# Mutating a nanobody against an ArsR-type helix-turn-helix protein

The target is an HTH arsR-type domain-containing protein, or possibly one domain of it: MKTPTMPMASELNLTTVCNALGDPVRMKIAHCLASSGEKNCSAFEVDHISKSTLSHHIKILREAGLIRPRIEGKQHFYSLRKEDLNSRFPGLVELILNTTEEYVH

The starting nanobody (VHH) is: QVQLVESGGGLVQAGGSLRLSCAASGFTGSITAYYWYRQAPGKEREWVAAIIVKGGIIRYADSVKGRFTISRDNAKNTVYLQMNSLKPEDTAVYYCNVVAASSEYDGGDYWGQGTQVTVSA

Modelled complex:
Amino acid sequence: MKTPTMPMASELNLTTVCNALGDPVRMKIAHCLASSGEKNCSAFEVDHISKSTLSHHIKILREAGLIRPRIEGKQHFYSLRKEDLNSRFPGLVELILNTTEEYVH
Amino acid sequence: QVQLVESGGGLVQAGGSLRLSCAASGFTGSITAYYWYRQAPGKEREWVAAIIVKGGIIRYADSVKGRFTISRDNAKNTVYLQMNSLKPEDTAVYYCNVVAASSEYDGGDYWGQGTQVTVSA
């Protein structure tokens, strides 16, 4: 089974990560994953966006190195790469955790 | 084989205290963070507290700030959650989440089976 493309921990770039989080939908996804842990794609409750739009956001987050997939049969689960984010950018995961609707529009 | 053993849950009256423990073993990489989460019946799992090893960062969810204290014993790879001034709304299954350095594959994010905390009025 082929692992989906994502950067190595040493390749994480803060500007790229911040750019990926610079979208209300992607920040909501990141917060949801930080707050709940791993989730199936179908469990994201982002109303009013298509599956193709959601896949686009997931791809951006994955390629920036914020999330990782886990494939179980035909299901794709995602989680934050907390080990790499905590190591490279201490404070970032808890900033995501403490994000409120006031700061994300 | 990675193992997380949670303990310290139980039944306590409102205003009381409990101390949760989570002992981690079998890791091949360095532990980089410890988290506590909880899940009340019918609700989604929610984050409670974190220690990020690099930088010595400790953080709490607003709902528990000032009442709960997260700590660790580095020599024992154990994380604790001291829960004071407990309220009925703190009733939940509490999960430890231990994060360790990974290789080029997945494998650094581990969860315990949970320990029940019940706070009676």
């Amino acid at each position: 089974m082929k692992t989906p493309t994502m950067p190595m921990a040493s390749e994480l770039n803060l500007t790229t990560v911040c750019n990926a989080l610079g979208d209300p939908v992607r920040m909501k996804i990141a917060h949801c994953l930080a707050s709940s842990g791993e989730k199936n794609c179908s469990a994201f409750e982002v109303d009013h966006i298509s599956k193709s739009t959601l896949s686009h956001h997931i791809k951006i987050l994955r390629e920036a190195g914020l999330i990782r997939p886990r494939i179980e049969g035909k299901q794709h689960f995602y989680s934050l790469r907390k080990e790499d984010l905590n190591s490279r950018f201490p404070g970032l995961v808890e900033l995501i955790l403490n994000t409120t609707e006031e700061y994300v529009h | 084989q990675v193992q997380l053993v949670e303990s310290g849950g139980g039944l306590v009256q409102a205003g009381g205290s409990l101390r949760l423990s989570c002992a981690a073993s079998g890791f091949t990489g360095s532990i980089t963070a410890y988290y506590w989460y909880r899940q009340a019946p019918g609700k989604e799992r929610e984050w409670v507290a974190a220690i990020i090893v690099k930088g010595g960062i400790i953080r709490y969810a607003d709902s528990v700030k000032g009442r709960f204290t997260i700590s660790r014993d580095n020599a024992k790879n154990t994380v604790y959650l001291q829960m004071n001034s407990l309220k009925p709304e703190d009733t939940a299954v509490y999960y430890c989440n231990v994060v360790a350095a990974s290789s080029e594959y997945d494998g650094g994010d581990y969860w315990g089976q949970g320990t029940q905390v019940t706070v009676s009025a």

The site centres on target residues Lys82 to Asn98, two helical stretches and the loop between them, with a second patch from Ala34 to Lys39. Binder Tyr35, Tyr37, Asn97 and Val99 surround target Lys82. CDR2 lies against target Asn86, Ser87, Pro90 and Glu94, while the framework meets the second patch.

All structures and binding outcomes here come from computation, not experiment. Numbering runs sequentially along each chain, without an antibody scheme. Each variant is compared with the parent sequence, meaning the best design so far.

## CDR2 and the middle of CDR3

With I52T+S102Y, predicted affinity decreases sharply. Binder Ile52 rests against target Asn86 and Glu94, whereas binder Ser102 has no stable partner. A smaller, polar threonine could give up useful packing, but the variant cannot be placed reliably on the target, and either mutation may be responsible.

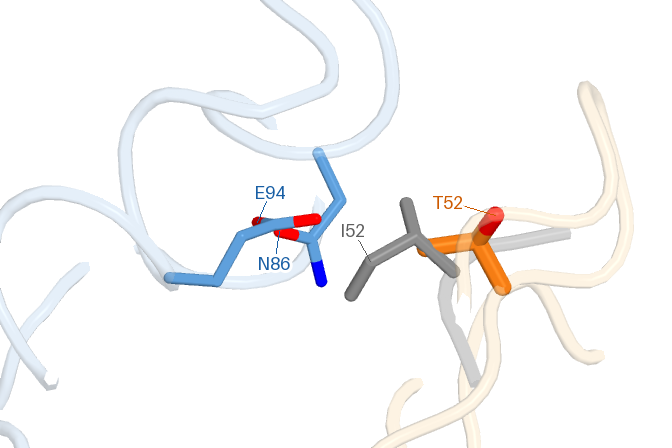
I52T is overlaid on the parent's pose near target Asn86 and Glu94, with the old side chain gray, the new one orange and target residues blue. Dashes in these pictures mark polar contacts in a single prediction; only those that persist from model to model count as bonds in the text.

Y105P is predicted to strengthen binding and joins the parent sequence. Binder Tyr105 has no lasting contact, and the proline only grazes target Arg68. Elsewhere, however, binder Asp109 gains a salt bridge to target Lys82. Proline restricts the backbone, so it may favor a CDR3 shape that brings those opposite charges together.

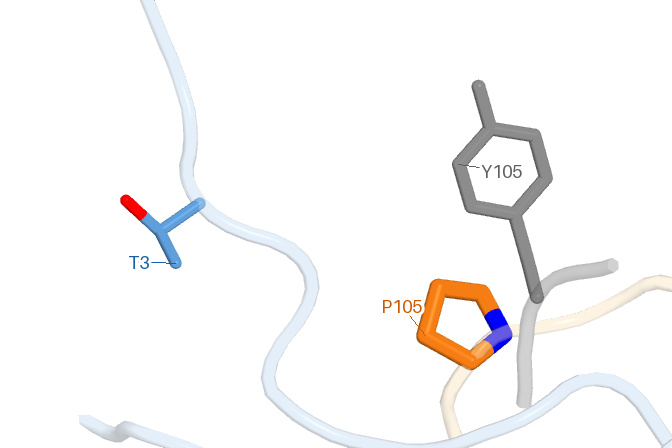
Y105P is shown with target Thr3.

The predicted effect of K54T+V99Y+G107Q is strongly negative. In the parent, binder Lys54 hydrogen-bonds to the backbone of target Ser87 and lies against Ser87 and Pro90. Binder Val99 sits on target Lys82 and Glu83, and binder Gly107 brushes target Arg68 and Glu83. No dependable pose emerges, leaving lost reach in CDR2 and crowding in CDR3 as possible causes.

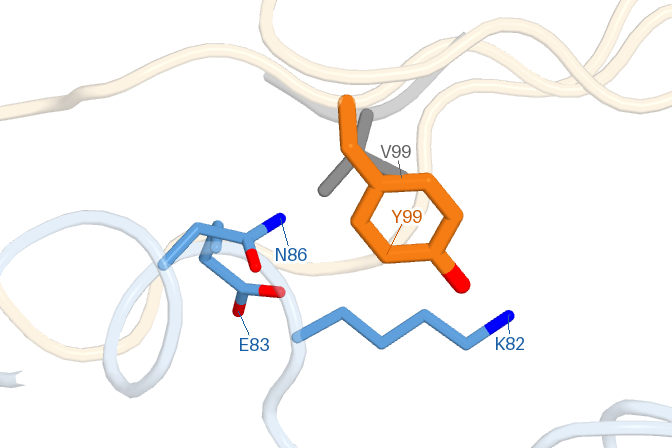
V99Y is shown with target Lys82, Glu83 and Asn86.

A33S+K54R is predicted to weaken binding. Binder Ser33 turns alanine's faint contact with target Asn86 into a hydrogen bond. Binder Arg54 keeps the bond to the target's Ser87 backbone and the contact with Pro90, but stops packing against Ser87. This exchange does not clearly explain the decline.

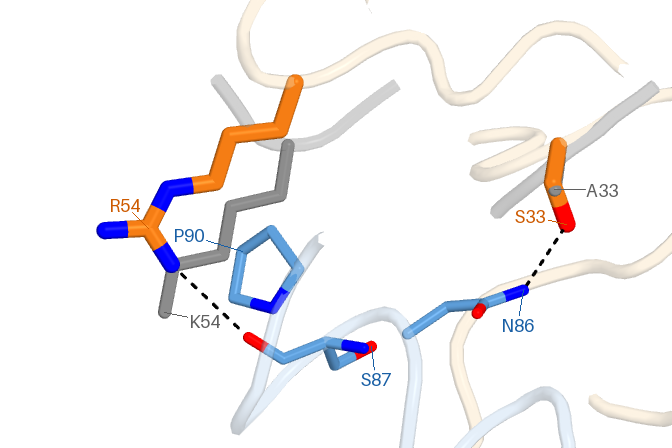
K54R and A33S appear beside target Asn86, Ser87 and Pro90.

T32Q+A50K+D106E is predicted to be very harmful. Binder Ala50 nestles against target Glu94, while binder Thr32 and Asp106 only skim the surface, the latter at target Arg68 and Arg70. Lysine would complement the glutamate's charge but may not fit an alanine's space. Without a credible modelled complex, that remains a guess.

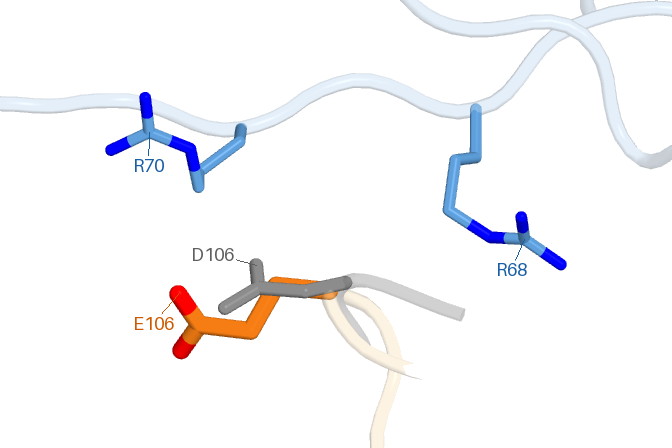
D106E is superimposed on the parent's pose beside target Arg68 and Arg70.

## The end of CDR3, near target Arg68 and Lys82

For D106G+G108Y, predicted affinity decreases steeply. Binder Asp106 and Gly108 make only marginal contacts, the glycine with target Glu83, and the variant finds no reliable pose. A residue with little contact can still matter if the loop needs its small size or flexibility.

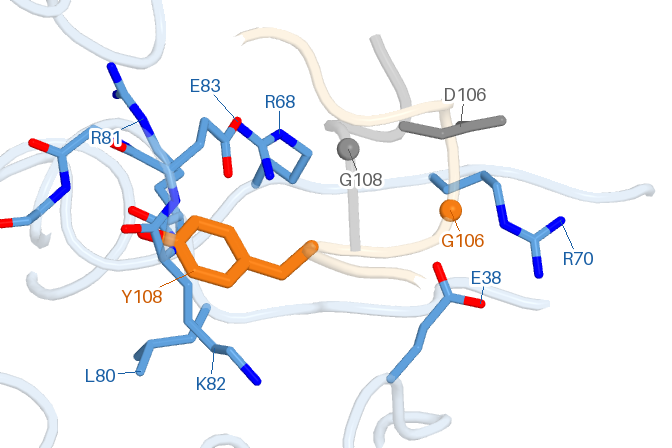
D106G and G108Y are laid onto the parent's pose, with target residues including Arg68, Arg70, Lys82 and Glu83.

G108A alone is predicted to be highly deleterious. Adding just a methyl group beside target Glu83 leaves the binder without a convincing placement. Both substitutions at binder position 108 fit the idea that the loop needs glycine, either for tight clearance or for backbone angles that other residues adopt poorly.

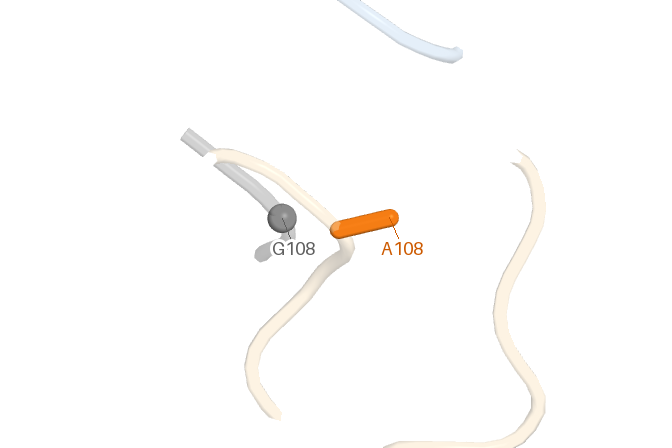
G108A is shown with no target residue near enough to draw.

With D106G+D109E, predicted affinity increases, and both mutations enter the parent sequence. Binder Glu109 retains the salt bridge to target Lys82 and now packs against it too, plausibly thanks to its extra methylene. Binder Gly106 lightly touches target Arg68 and Ser79. Binder Thr32 gains a hydrogen bond to target Asn86, while binder Tyr35 loses its packing against target Lys82. Neither mutation can take sole credit, but the result points to G108Y as the likelier problem in D106G+G108Y.

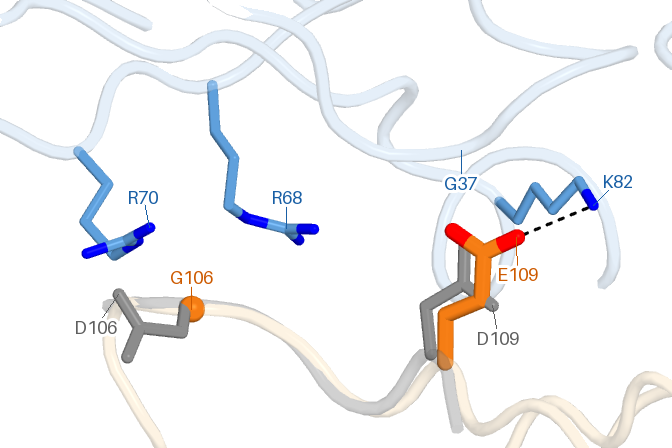
D109E and D106G appear with target Gly37, Arg68, Arg70 and Lys82.

## CDR1 and CDR3 along the target's Lys82 helix

A33S by itself is predicted to weaken binding greatly. Binder Ser33 again hydrogen-bonds to target Asn86, but the pose shifts. Binder Thr32 loses its own bond to that asparagine, and binder Tyr35 and Ala50 lose packing against target Val93 and Glu94, respectively. In this background, the new bond seems to cost more than it brings.

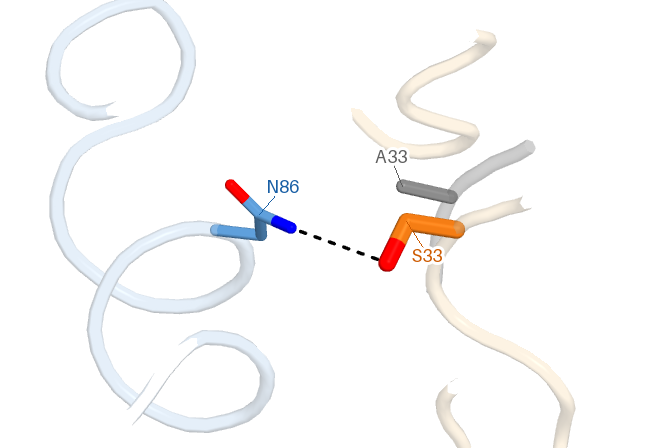
A33S is shown next to target Asn86.

T32Y+I57V+V99E has a strongly negative predicted effect. It replaces binder Thr32, which bonds to target Asn86, trims binder Ile57 where it meets target Pro90, and puts a carboxylate where valine lies against target Lys82 and Glu83. Repulsion from that glutamate is plausible, but there is no trustworthy pose in which to check.

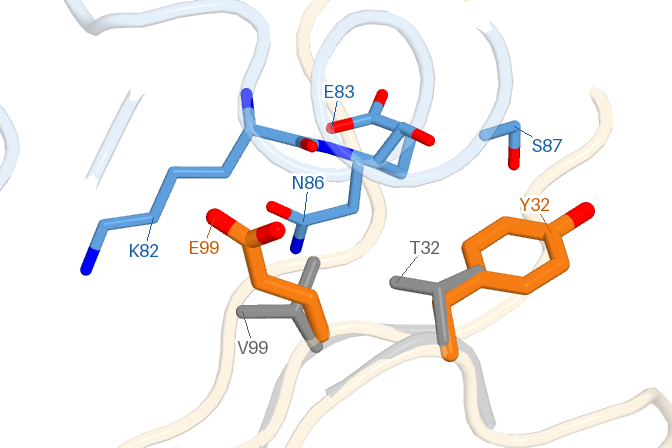
V99E and T32Y are overlaid on the parent's pose with target Lys82, Glu83, Asn86 and Ser87.

A33S+A101P+G106D is predicted to be very harmful. Binder Ser33 bonds to target Asn86 as binder Thr32 lets go. Binder Pro101 loses alanine's light touch on target Glu83, and binder Asp106 merely grazes target Arg68. Binder Tyr35 trades target Val93 and Leu97 for Lys82. Binder Glu44 and Arg45 gain polar contacts with target Lys39 and Ser36, so the mixed changes do not readily explain so large a drop.

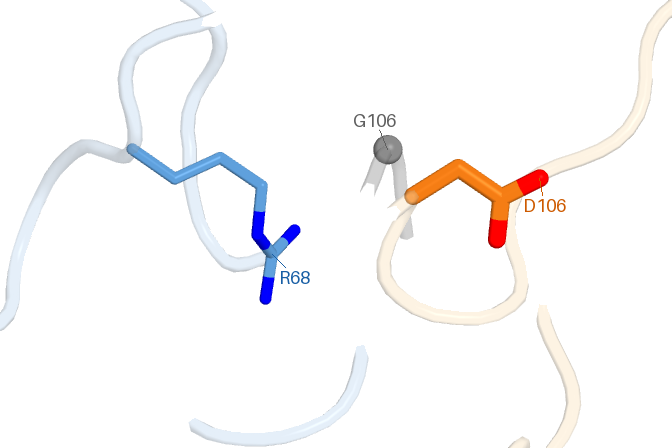
G106D is shown beside target Arg68.

For V99L+A101P, predicted affinity decreases. Binder Leu99 covers target Lys82 and Glu83 as valine does, and binder Pro101 stays at the fringe of that glutamate. The surrounding changes repeat those of the previous variant, including the framework gains. Losing the bond from binder Thr32 and the hydrophobic packing of binder Tyr35 may outweigh them here.

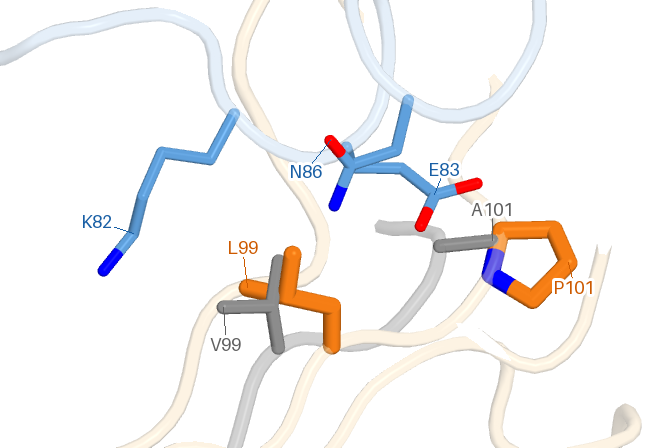
V99L and A101P appear with target Lys82, Glu83 and Asn86.

G55T+V99Y is predicted to be strongly deleterious. Binder position 55 has no steady contact before or after. The nanobody adopts a different pose, with its Tyr99 hydrogen-bonding to target Asn86 and lying against Asn86, Val93, Glu94 and Leu97. The ring may be too large for valine's place, and its new contacts apparently do not make up for the rearrangement.

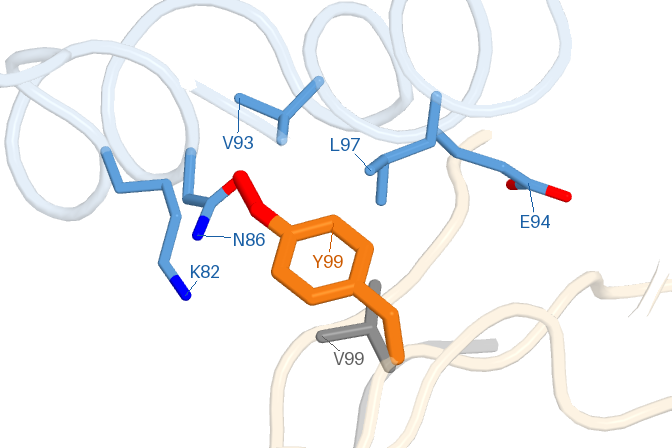
V99Y is shown with the old binder laid onto the new pose, near target Lys82, Asn86, Val93, Glu94 and Leu97.

The predicted effect of A101P alone is negative. Alanine and proline both just brush target Glu83. Binder Tyr35 regains packing against target Lys82, but binder Thr32 loses its bond to target Asn86, suggesting that the proline acts indirectly through loop shape.

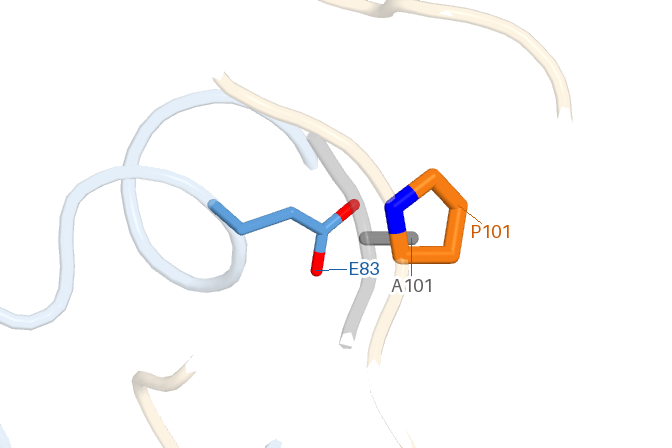
A101P is shown next to target Glu83.

V99W+P105W is predicted to weaken binding severely. One tryptophan replaces the compact valine against target Lys82 and Glu83, and the other removes the previously helpful proline near target Arg68. No reliable complex results, which could reflect crowding, loss of loop restraint or both.

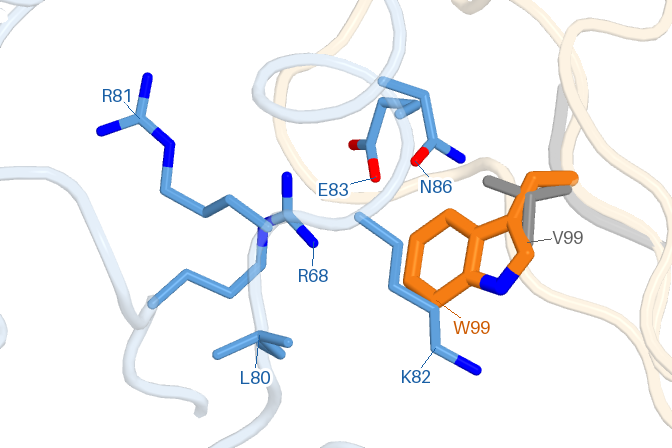
V99W is laid onto the parent's pose among target Arg68, Leu80, Arg81, Lys82, Glu83 and Asn86.

A33S+V99L+A101P is predicted to be beneficial, and all three mutations pass into the parent sequence. Binder Ser33 bonds to target Asn86, while binder Leu99 and Pro101 keep their predecessors' contacts. Binder Thr32 again releases that asparagine, but now finds a hydrogen-bond partner in target Glu83. Binder Tyr35 moves its packing from target Val93 and Leu97 to Lys82 and Glu94.

Against the same parent, A33S, A101P and V99L+A101P are each predicted to be harmful, so the benefit depends on the combination. Perhaps the altered CDR3 lets both CDR1 hydroxyls find partners instead of competing for one.

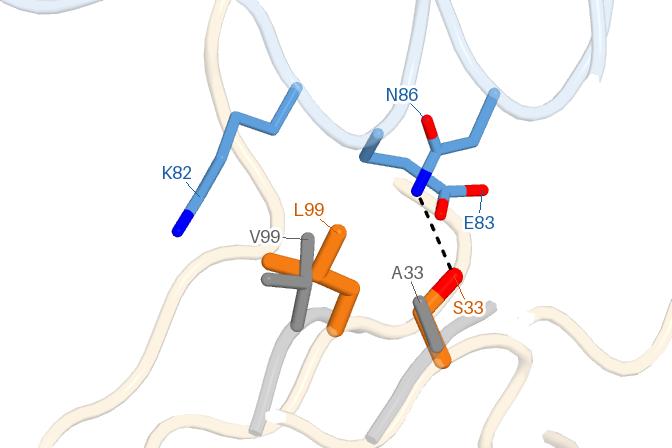
V99L and A33S appear with target Lys82, Glu83 and Asn86.

With S33T+Y35L+G106Q, predicted affinity decreases sharply. Binder Thr33 preserves the bond to target Asn86. Binder Tyr35, however, packs against target Lys82 and Glu94 and hydrogen-bonds to Asn86 and Glu94, and leucine keeps none of this. The backbone of binder Gly106 bonds to target Arg68 and Asp84, whereas glutamine retains only the arginine. CDR2 also loses contacts with target Asn86, Ser87 and Pro90. Removing the tyrosine's ring and hydroxyl is the likeliest cause, though it is not isolated.

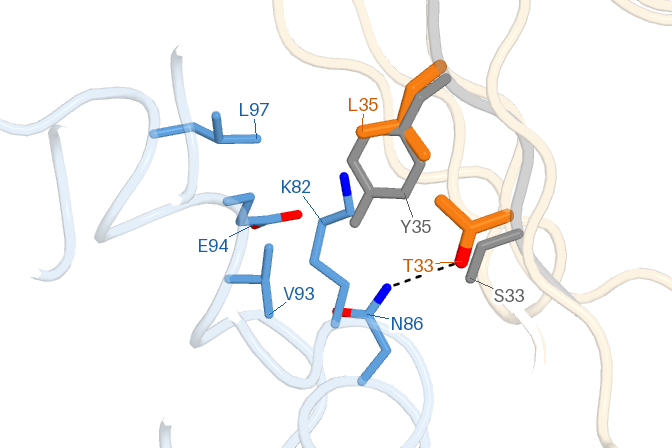
Y35L and S33T are shown with target Lys82, Asn86, Val93, Glu94 and Leu97.

L99V+E104D+G106D is predicted to be highly deleterious. Binder Val99 still meets target Lys82 and Glu83, and binder position 104 has no stable contact either way. Binder Asp106 loses glycine's backbone bonds to target Arg68 and Asp84, possibly because the loop can no longer bend the same way. Binder Thr32 also loses its bond to target Glu83, and binder Tyr35 and Arg45 stop packing against target Glu94 and Ser36. The individual effects cannot be separated.

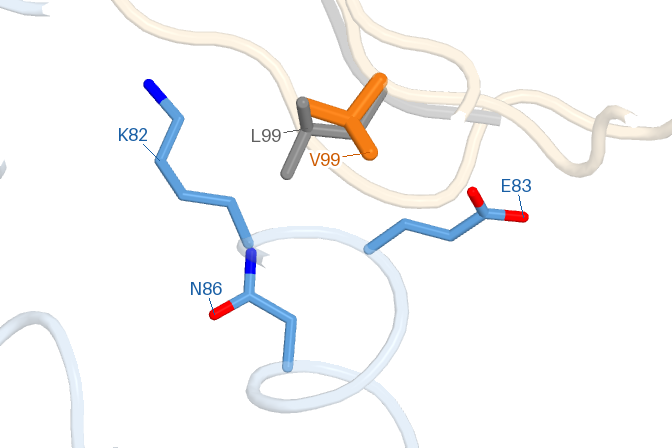
L99V is shown with target Lys82, Glu83 and Asn86.

## The whole interface

The best design overall carries A33S+V99L+A101P+Y105P+D106G+D109E. Its interface is modelled with confidence, and its predicted binding is far stronger than that of the starting nanobody.

Its sequence is: QVQLVESGGGLVQAGGSLRLSCAASGFTGSITSYYWYRQAPGKEREWVAAIIVKGGIIRYADSVKGRFTISRDNAKNTVYLQMNSLKPEDTAVYYCNVLAPSSEPGGGEYWGQGTQVTVSA

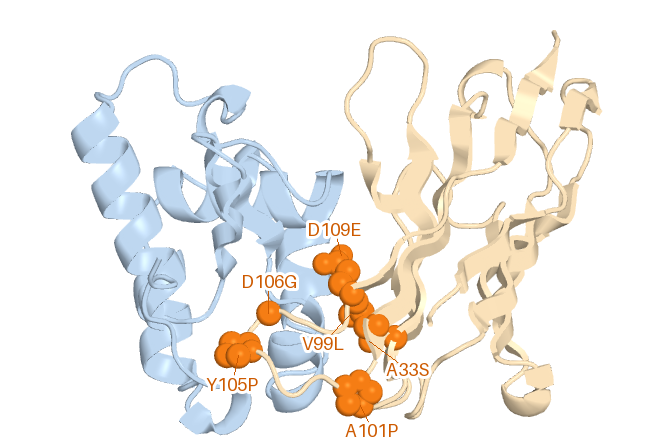
The final complex shows the target in pale blue and the binder in pale orange, with side chains that differ from the start as orange spheres.

The predictions favor a binder that surrounds target Lys82, with hydrogen bonds from binder Tyr37 and Asn97, a salt bridge from Glu109, and packing from Tyr35 and Leu99. Binder Tyr35 also bonds to target Asn86 and Glu94, while the small hydroxyl side chains of binder Thr32 and Ser33 engage target Glu83 and Asn86. Binder Ser33, Leu99 and Pro101 are favored as a set.

Around this core, binder Ile52 and Ile57 supply aliphatic packing at target Glu94 and Pro90, and binder Lys54 reaches the target's Ser87 backbone. Framework Glu44, Arg45 and Trp47 hold target Lys39, Ser36 and Ser35, although no variant tests them. In CDR3, the predictions favor proline at 105, which ends up against target Met6 and Met8, and glycine at 106 and 108.

They argue against adding a side chain at binder position 108. Less conclusively, because other mutations come along, they also disfavor an aromatic or acidic residue at 99, replacing Tyr35, and restoring aspartate at 106. A new hydrogen bond is best judged together with the contacts it displaces.